Engineer: The target is a bacterial DUF2442 domain-containing protein.

Target sequence: MPRVVKVEPRADYCLYAKFSDGVEGEVDLSQRLFGPVFEPLREVSLFNQASIDEYGVICWPNGADLAPDALHAQLLAAVSVQR

Starting binder: ESEYEFFRRFYEALAARGIDFENLSREEIRELFERFARENGARFFARSYSPSGVRFILTVIREDPELAERLLEEYRGGPEDPQDYFNENYSLAQ

The structures and binding effects discussed here are all predicted, not measured.

The first variant is S50L/D81I. Both binder loop residues lie against target A67; S50 hydrogen-bonds to target D65, while D81 bonds to the A67 backbone and forms a salt bridge with target R32. What happens?

Analyst: Predicted affinity is lower, so the starting design remains the incumbent. No reliable bound arrangement emerges. Hydrophobic side chains cannot make those polar bonds, a plausible cause, though neither change can be blamed alone.

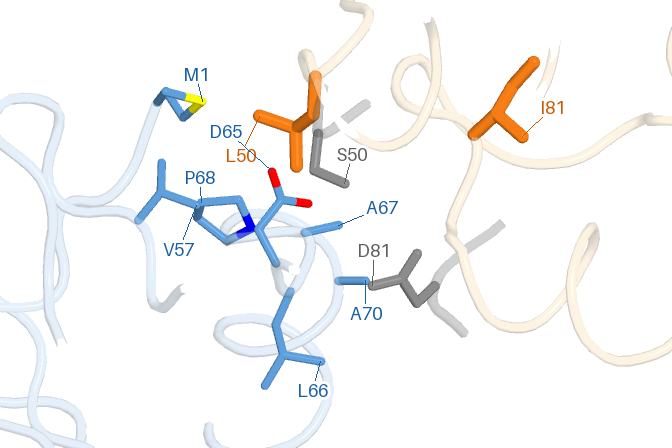
S50L/D81I near target D65 and A67, with old side chains gray, new ones orange and target residues blue. These views use one predicted model apiece and draw its polar contacts as dashes; the discussion ignores those that don't recur across predictions.

Engineer: Binder N87, in helix 6, contacts target F34 and hydrogen-bonds to its backbone. How does N87Q fare?

Analyst: It is computed to be unfavorable. Glutamine keeps both contacts, while binder Q83 loses its hydrogen bonds to target D65 and binder S52 gains one. The longer side chain may shift how the helix sits.

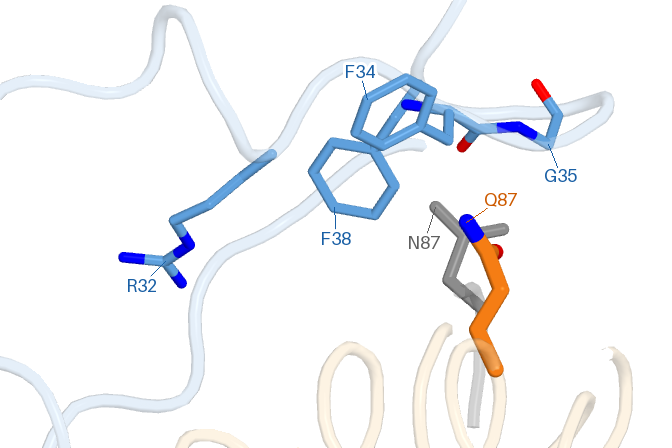
N87Q beside target F34, G35 and F38.

Engineer: Next door, binder E88 has no lasting contact with the target. What about E88R?

Analyst: Predicted affinity is far higher, and this becomes the incumbent. Arginine lies against target F34 and hydrogen-bonds to the backbone of target Q31, probably suiting the spot by combining a long stem with a hydrogen-donating tip. Binder S52 gains a bond to the target G63 backbone, and binder F56 meets target P36. Binder Q83 again loses its bonds to target D65, so those appear dispensable.

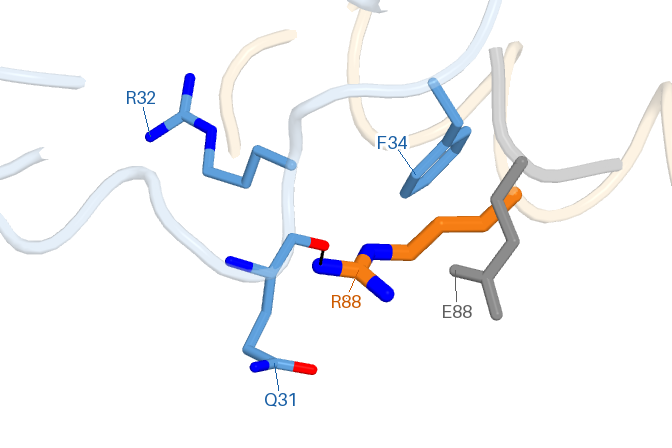
E88R with target Q31, R32 and F34.

Engineer: On that background, what does P51I/N87Q do? Binder P51, in helix 4, grazes target D65, and N87 still holds target F34.

Analyst: The pair is predicted to impair binding greatly. Q87 keeps its hold and the I51 backbone bonds to target D65, but binder S50 loses its bond to that aspartate, and binder S52 leaves target G63 and A64. Disturbing these serines may add to the cost of N87Q.

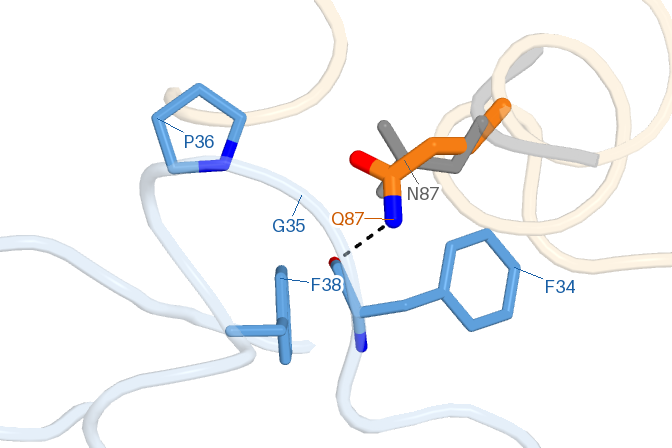
N87Q near target F34, G35 and P36.

Engineer: And S91E, where the binder's helix 6 serine makes no persistent target contact?

Analyst: Predicted affinity is essentially unchanged, and the incumbent stays. Glutamate only brushes target F34, apparently finding no partner for its charge.

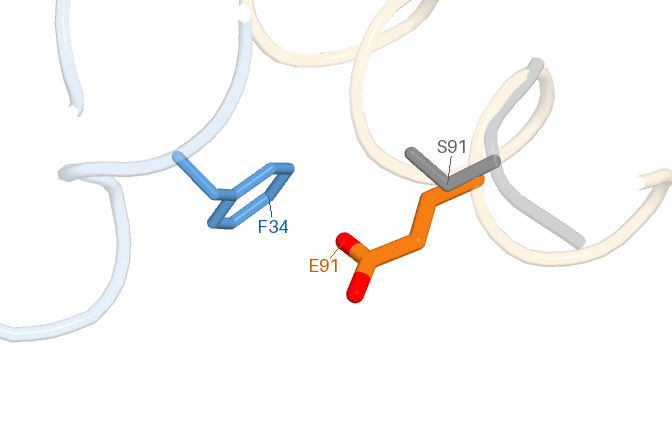
S91E beside target F34.

Engineer: Binder E34, in helix 2, also lacks a regular target partner. What comes of E34D?

Analyst: This is expected to be a weaker binder. Aspartate finds no partner either, while binder S50 loses target A67 and binder F56 loses target P36. No direct contact explains this; aspartate's poorer fit in helices might.

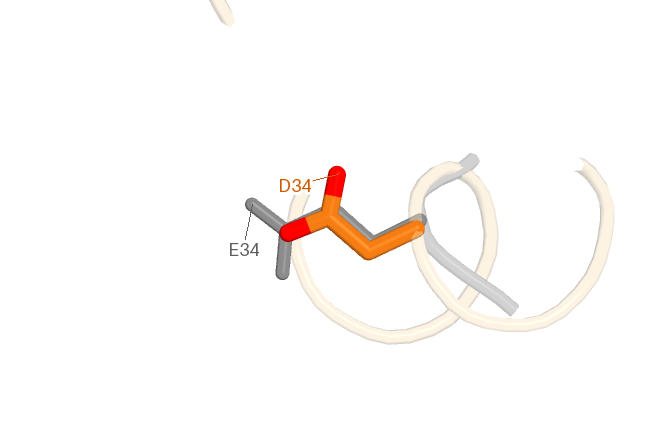
E34D, with no target residue close enough to draw.

Engineer: In that helix, binder R26 forms salt bridges with target D53 and D65 and rests against C59 and G63. Binder R30 pairs with target D53 and touches Y55. How about R26H/R30H?

Analyst: It is computed to be highly unfavorable. H26 hydrogen-bonds to target D53 and touches D65, and H30 stays on target Y55, but the salt bridges vanish. Shorter and mostly neutral, histidine probably serves this acidic patch poorly.

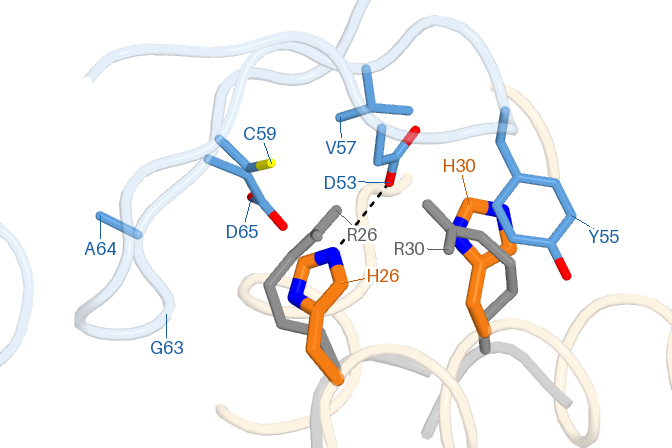
R26H/R30H facing target D53, Y55 and D65.

Engineer: R30V/Q83L replaces that same R30 along with binder Q83, which leans on target F38. What is the result?

Analyst: Predicted affinity is much lower. Valine keeps target Y55 and leucine keeps target F38, but position 30 loses its salt bridge, and binder R26 and S52 slip off target G63 and A64, respectively. The missing charge is a likely contributor, though the changes are not separated.

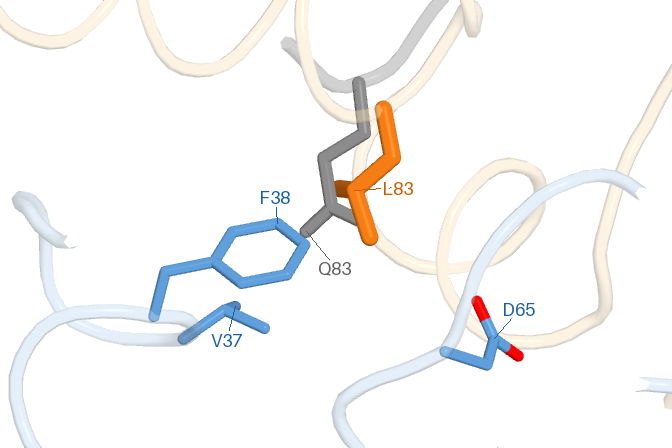
Q83L near target V37, F38 and D65.

Engineer: What of R26V/S48N? Binder R26 bridges target D53 and D65, while binder S48, in helix 3, skims target A67 and D69.

Analyst: Together they are predicted to be very harmful. The binder cannot be placed with confidence, so new contacts are unknown. Valine lacks arginine's reach and charge, making it the likelier cause, but S48N may contribute.

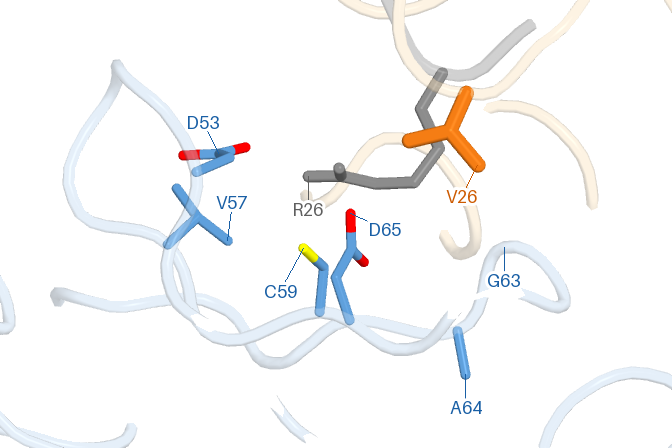
R26V among target D53, C59 and D65.

Engineer: Binder S52, in helix 4, nestles against target A64 and D65, bonding to the G63 backbone and, through its own backbone, to D65. How does S52D do?

Analyst: A far weaker binder is expected, with no dependable docking. The likely trouble is a larger, negative side chain pressed into a tight space beside negative target D65.

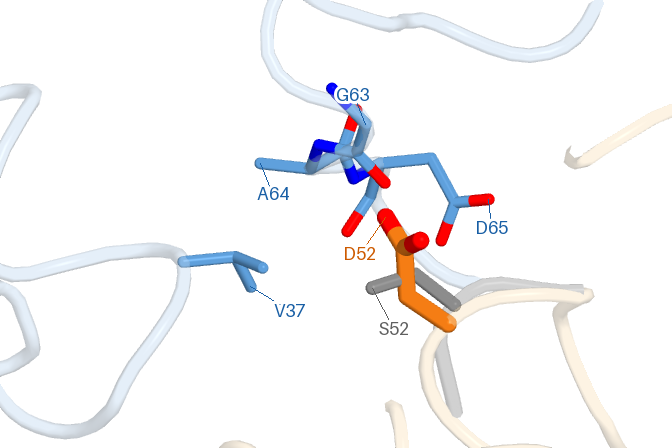
S52D in superposition, near target G63, A64 and D65.

Engineer: Binder D81 pairs with target R32 and bonds to the target A67 backbone. What does D81Q bring?

Analyst: It is predicted to impair binding severely. Glutamine keeps the backbone bond and contacts target L66 and A67, but the salt bridge goes, and binder S52 loses its snug fit against target A64 and D65. The added length may displace the binder; how much the charge matters is unclear from this variant.

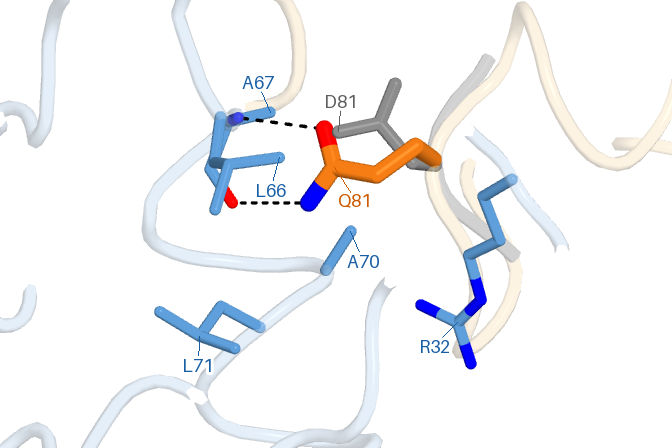
D81Q with target R32, L66 and A67.

Engineer: And S50R, at the binder serine that bonds to target D65 and sits against A67?

Analyst: That is computed to be strongly unfavorable. No trustworthy complex results. Although a positive charge might seem to suit target D65, arginine probably needs more room than this loop position offers.

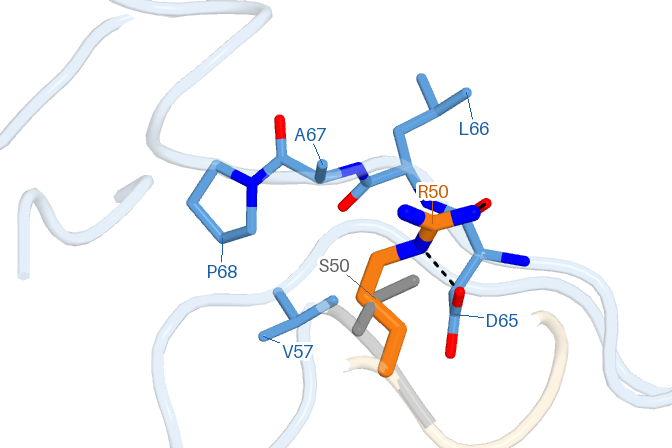
S50R near target D65, L66 and A67.

Engineer: P51A/D81N alters the binder proline that grazes target D65 and the aspartate linked to target R32 and A67. How does it compare?

Analyst: It is predicted to improve binding greatly, and both changes join E88R in the incumbent. A51 still grazes target D65, while N81 gives up the aspartate's bonds and merely brushes target A70. The gains lie elsewhere: binder R30 leaves target Y55 for M1 and a salt bridge with D65, and binder R47 meets target D69. Replacing the rigid proline, or removing a charge without adding length, may let the binder settle differently. Neither change can take sole credit.

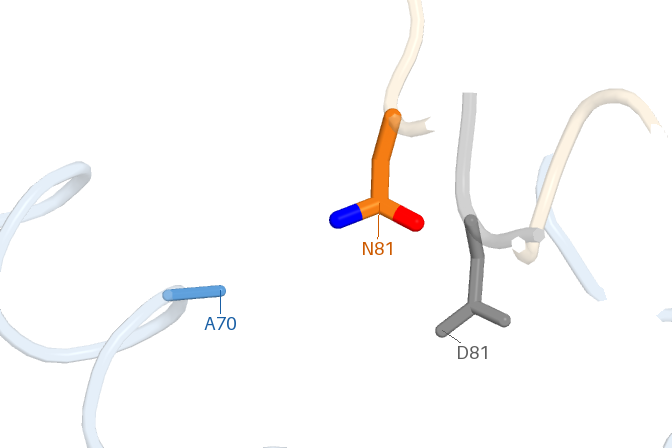
D81N in superposition, near target A70.

Engineer: Binder A51 and Q83 now make only glancing contact with target D65 and F38, respectively. What about A51G/Q83D?

Analyst: Predicted affinity is lower. G51 remains marginal and D83 has no stable contact. Target D65 loses its salt bridge with binder R30 and its backbone bond with binder S50, and binder F56 leaves target V37. Glycine may loosen helix 4, or aspartate may be ill suited near an aromatic ring.

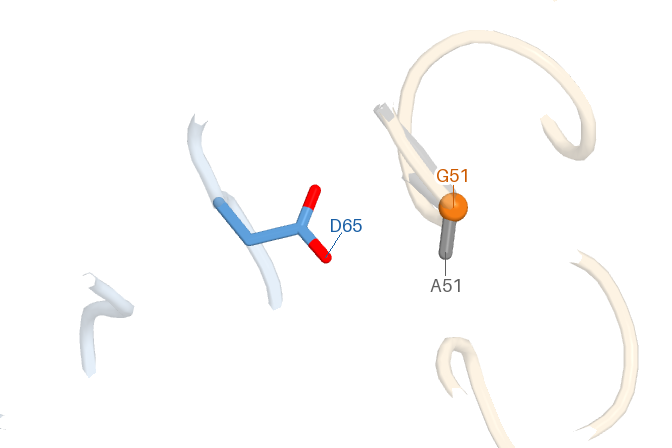
A51G beside target D65.

Engineer: In this incumbent, binder S50 bonds to both the side chain and backbone of target D65 and fits against L66 and A67. What does S50F do?

Analyst: The change is predicted to be very harmful, leaving no credible bound position. Phenylalanine removes the hydroxyl and adds bulk. With the leucine and arginine variants, this suggests a site made for a small hydrogen-bonding residue.

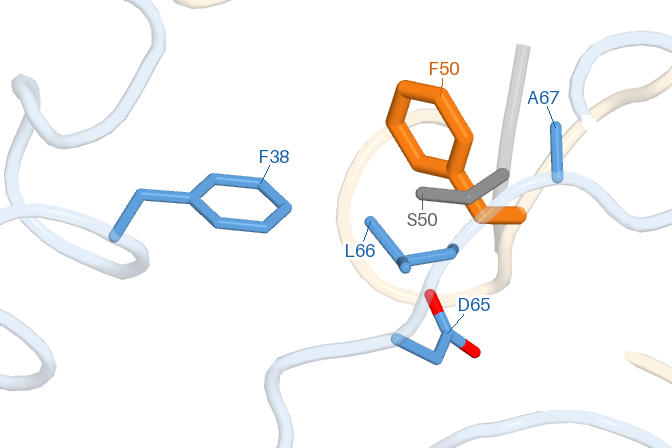
S50F among target F38, D65, L66 and A67.

Engineer: Binder E34 now lies near the similarly charged target D69, which binder R47 touches from helix 3. How does E34M/R47K fare?

Analyst: It is predicted to be harmless but no help, so it is not kept. Lysine preserves the contact, and methionine removes the charge pairing without finding a partner. Any repulsion there may be minor, or the changes may offset each other.

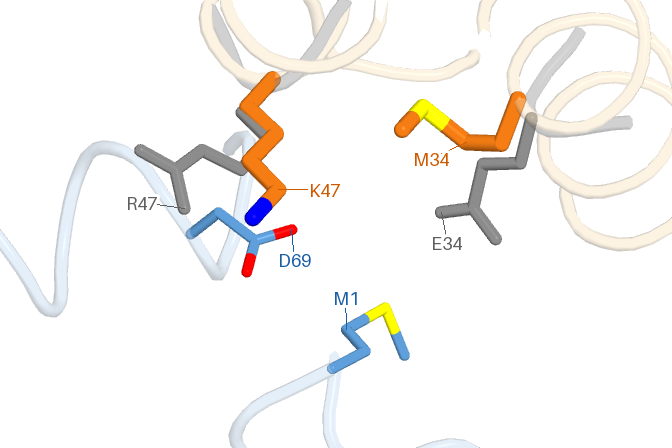
E34M/R47K near target M1 and D69.

Engineer: Binder D84, in helix 6, lies along target R32 and forms a salt bridge with it. And D84M?

Analyst: It is computed to be unfavorable. Methionine still touches target R32, but the salt bridge is gone, as is binder F56's contact with target V37. Nonpolar contact apparently cannot replace the matching charge.

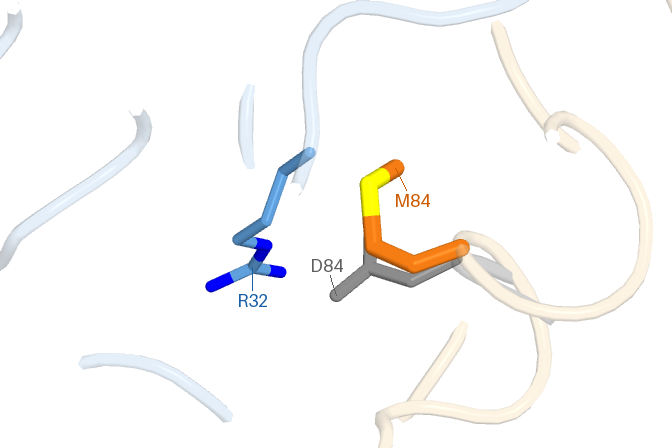
D84M beside target R32.

Engineer: What happens with Y49Q/Q83N? Binder loop residue Y49 lightly touches target A67, as Q83 does target F38.

Analyst: A weaker binder is expected. Q49 still skims target A67, N83 makes no sustained contact, and binder S50 loses its bond to the target D65 backbone. One or both original residues may help position that serine.

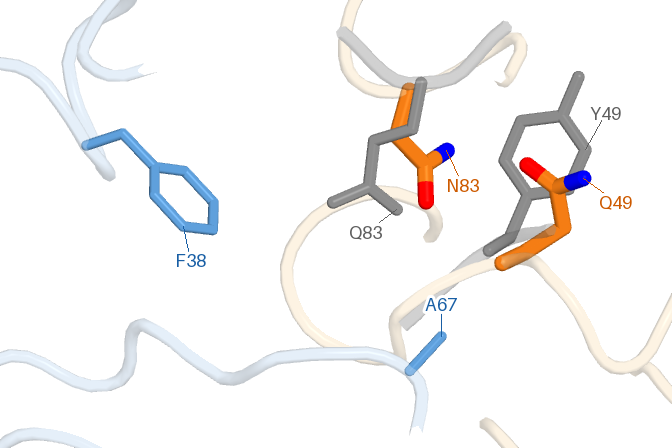
Y49Q/Q83N with target F38 and A67.

Engineer: Binder R30 touches target M1 and pairs with D65, while binder S52 sits against target A64 and hydrogen-bonds to D65. What does R30K/S52Q give?

Analyst: Predicted affinity is far lower, and no convincing complex forms. Lysine keeps the charge, so crowding by glutamine is the more tempting explanation, in line with S52D. Arginine's shape could matter too.

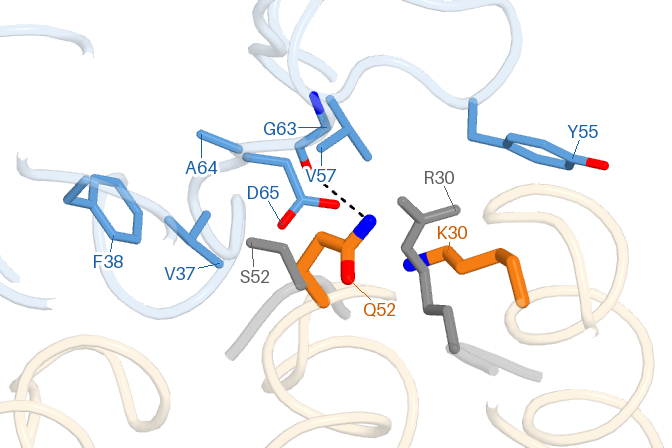
R30K/S52Q near target Y55, A64 and D65.

Engineer: Which design is best overall?

Analyst: The one carrying P51A/D81N/E88R, with a confidently modelled interface and a predicted affinity far above the start.

Its sequence: ESEYEFFRRFYEALAARGIDFENLSREEIRELFERFARENGARFFARSYSASGVRFILTVIREDPELAERLLEEYRGGPENPQDYFNRNYSLAQ

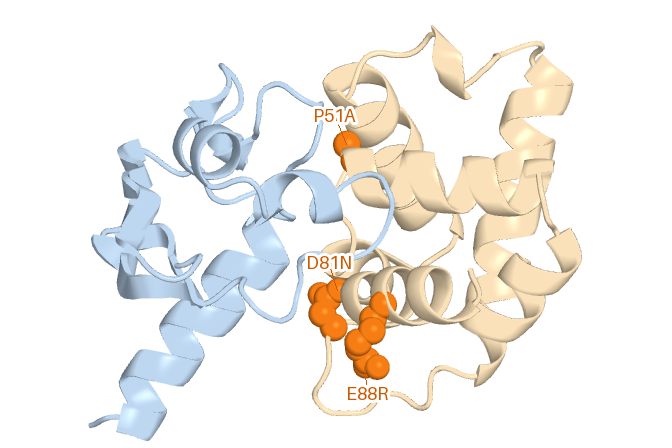
The whole final complex, with the target pale blue, the binder pale orange and the P51A/D81N/E88R side chains as orange spheres.

Engineer: What does this target want from a binder?

Analyst: The predictions favor an interface built around target D65. Small serines at binder positions 50 and 52 hydrogen-bond to it, while arginines at 26 and 30 supply positive charge, with R26 also reaching target D53. On the neighboring surface, they favor binder R88 and N87 against target F34, and an acidic residue at 84 opposite target R32. Binder F56 covers target P36 and V37, though no variant tests it. Alanine at 51 and asparagine at 81 are favored as a pair.

They disfavor bulk at binder position 50, larger or acidic residues at 52, glutamine at 81 or 87, and aspartate at 34. Replacing R26 or R30 also looks costly, although that evidence comes only from paired changes.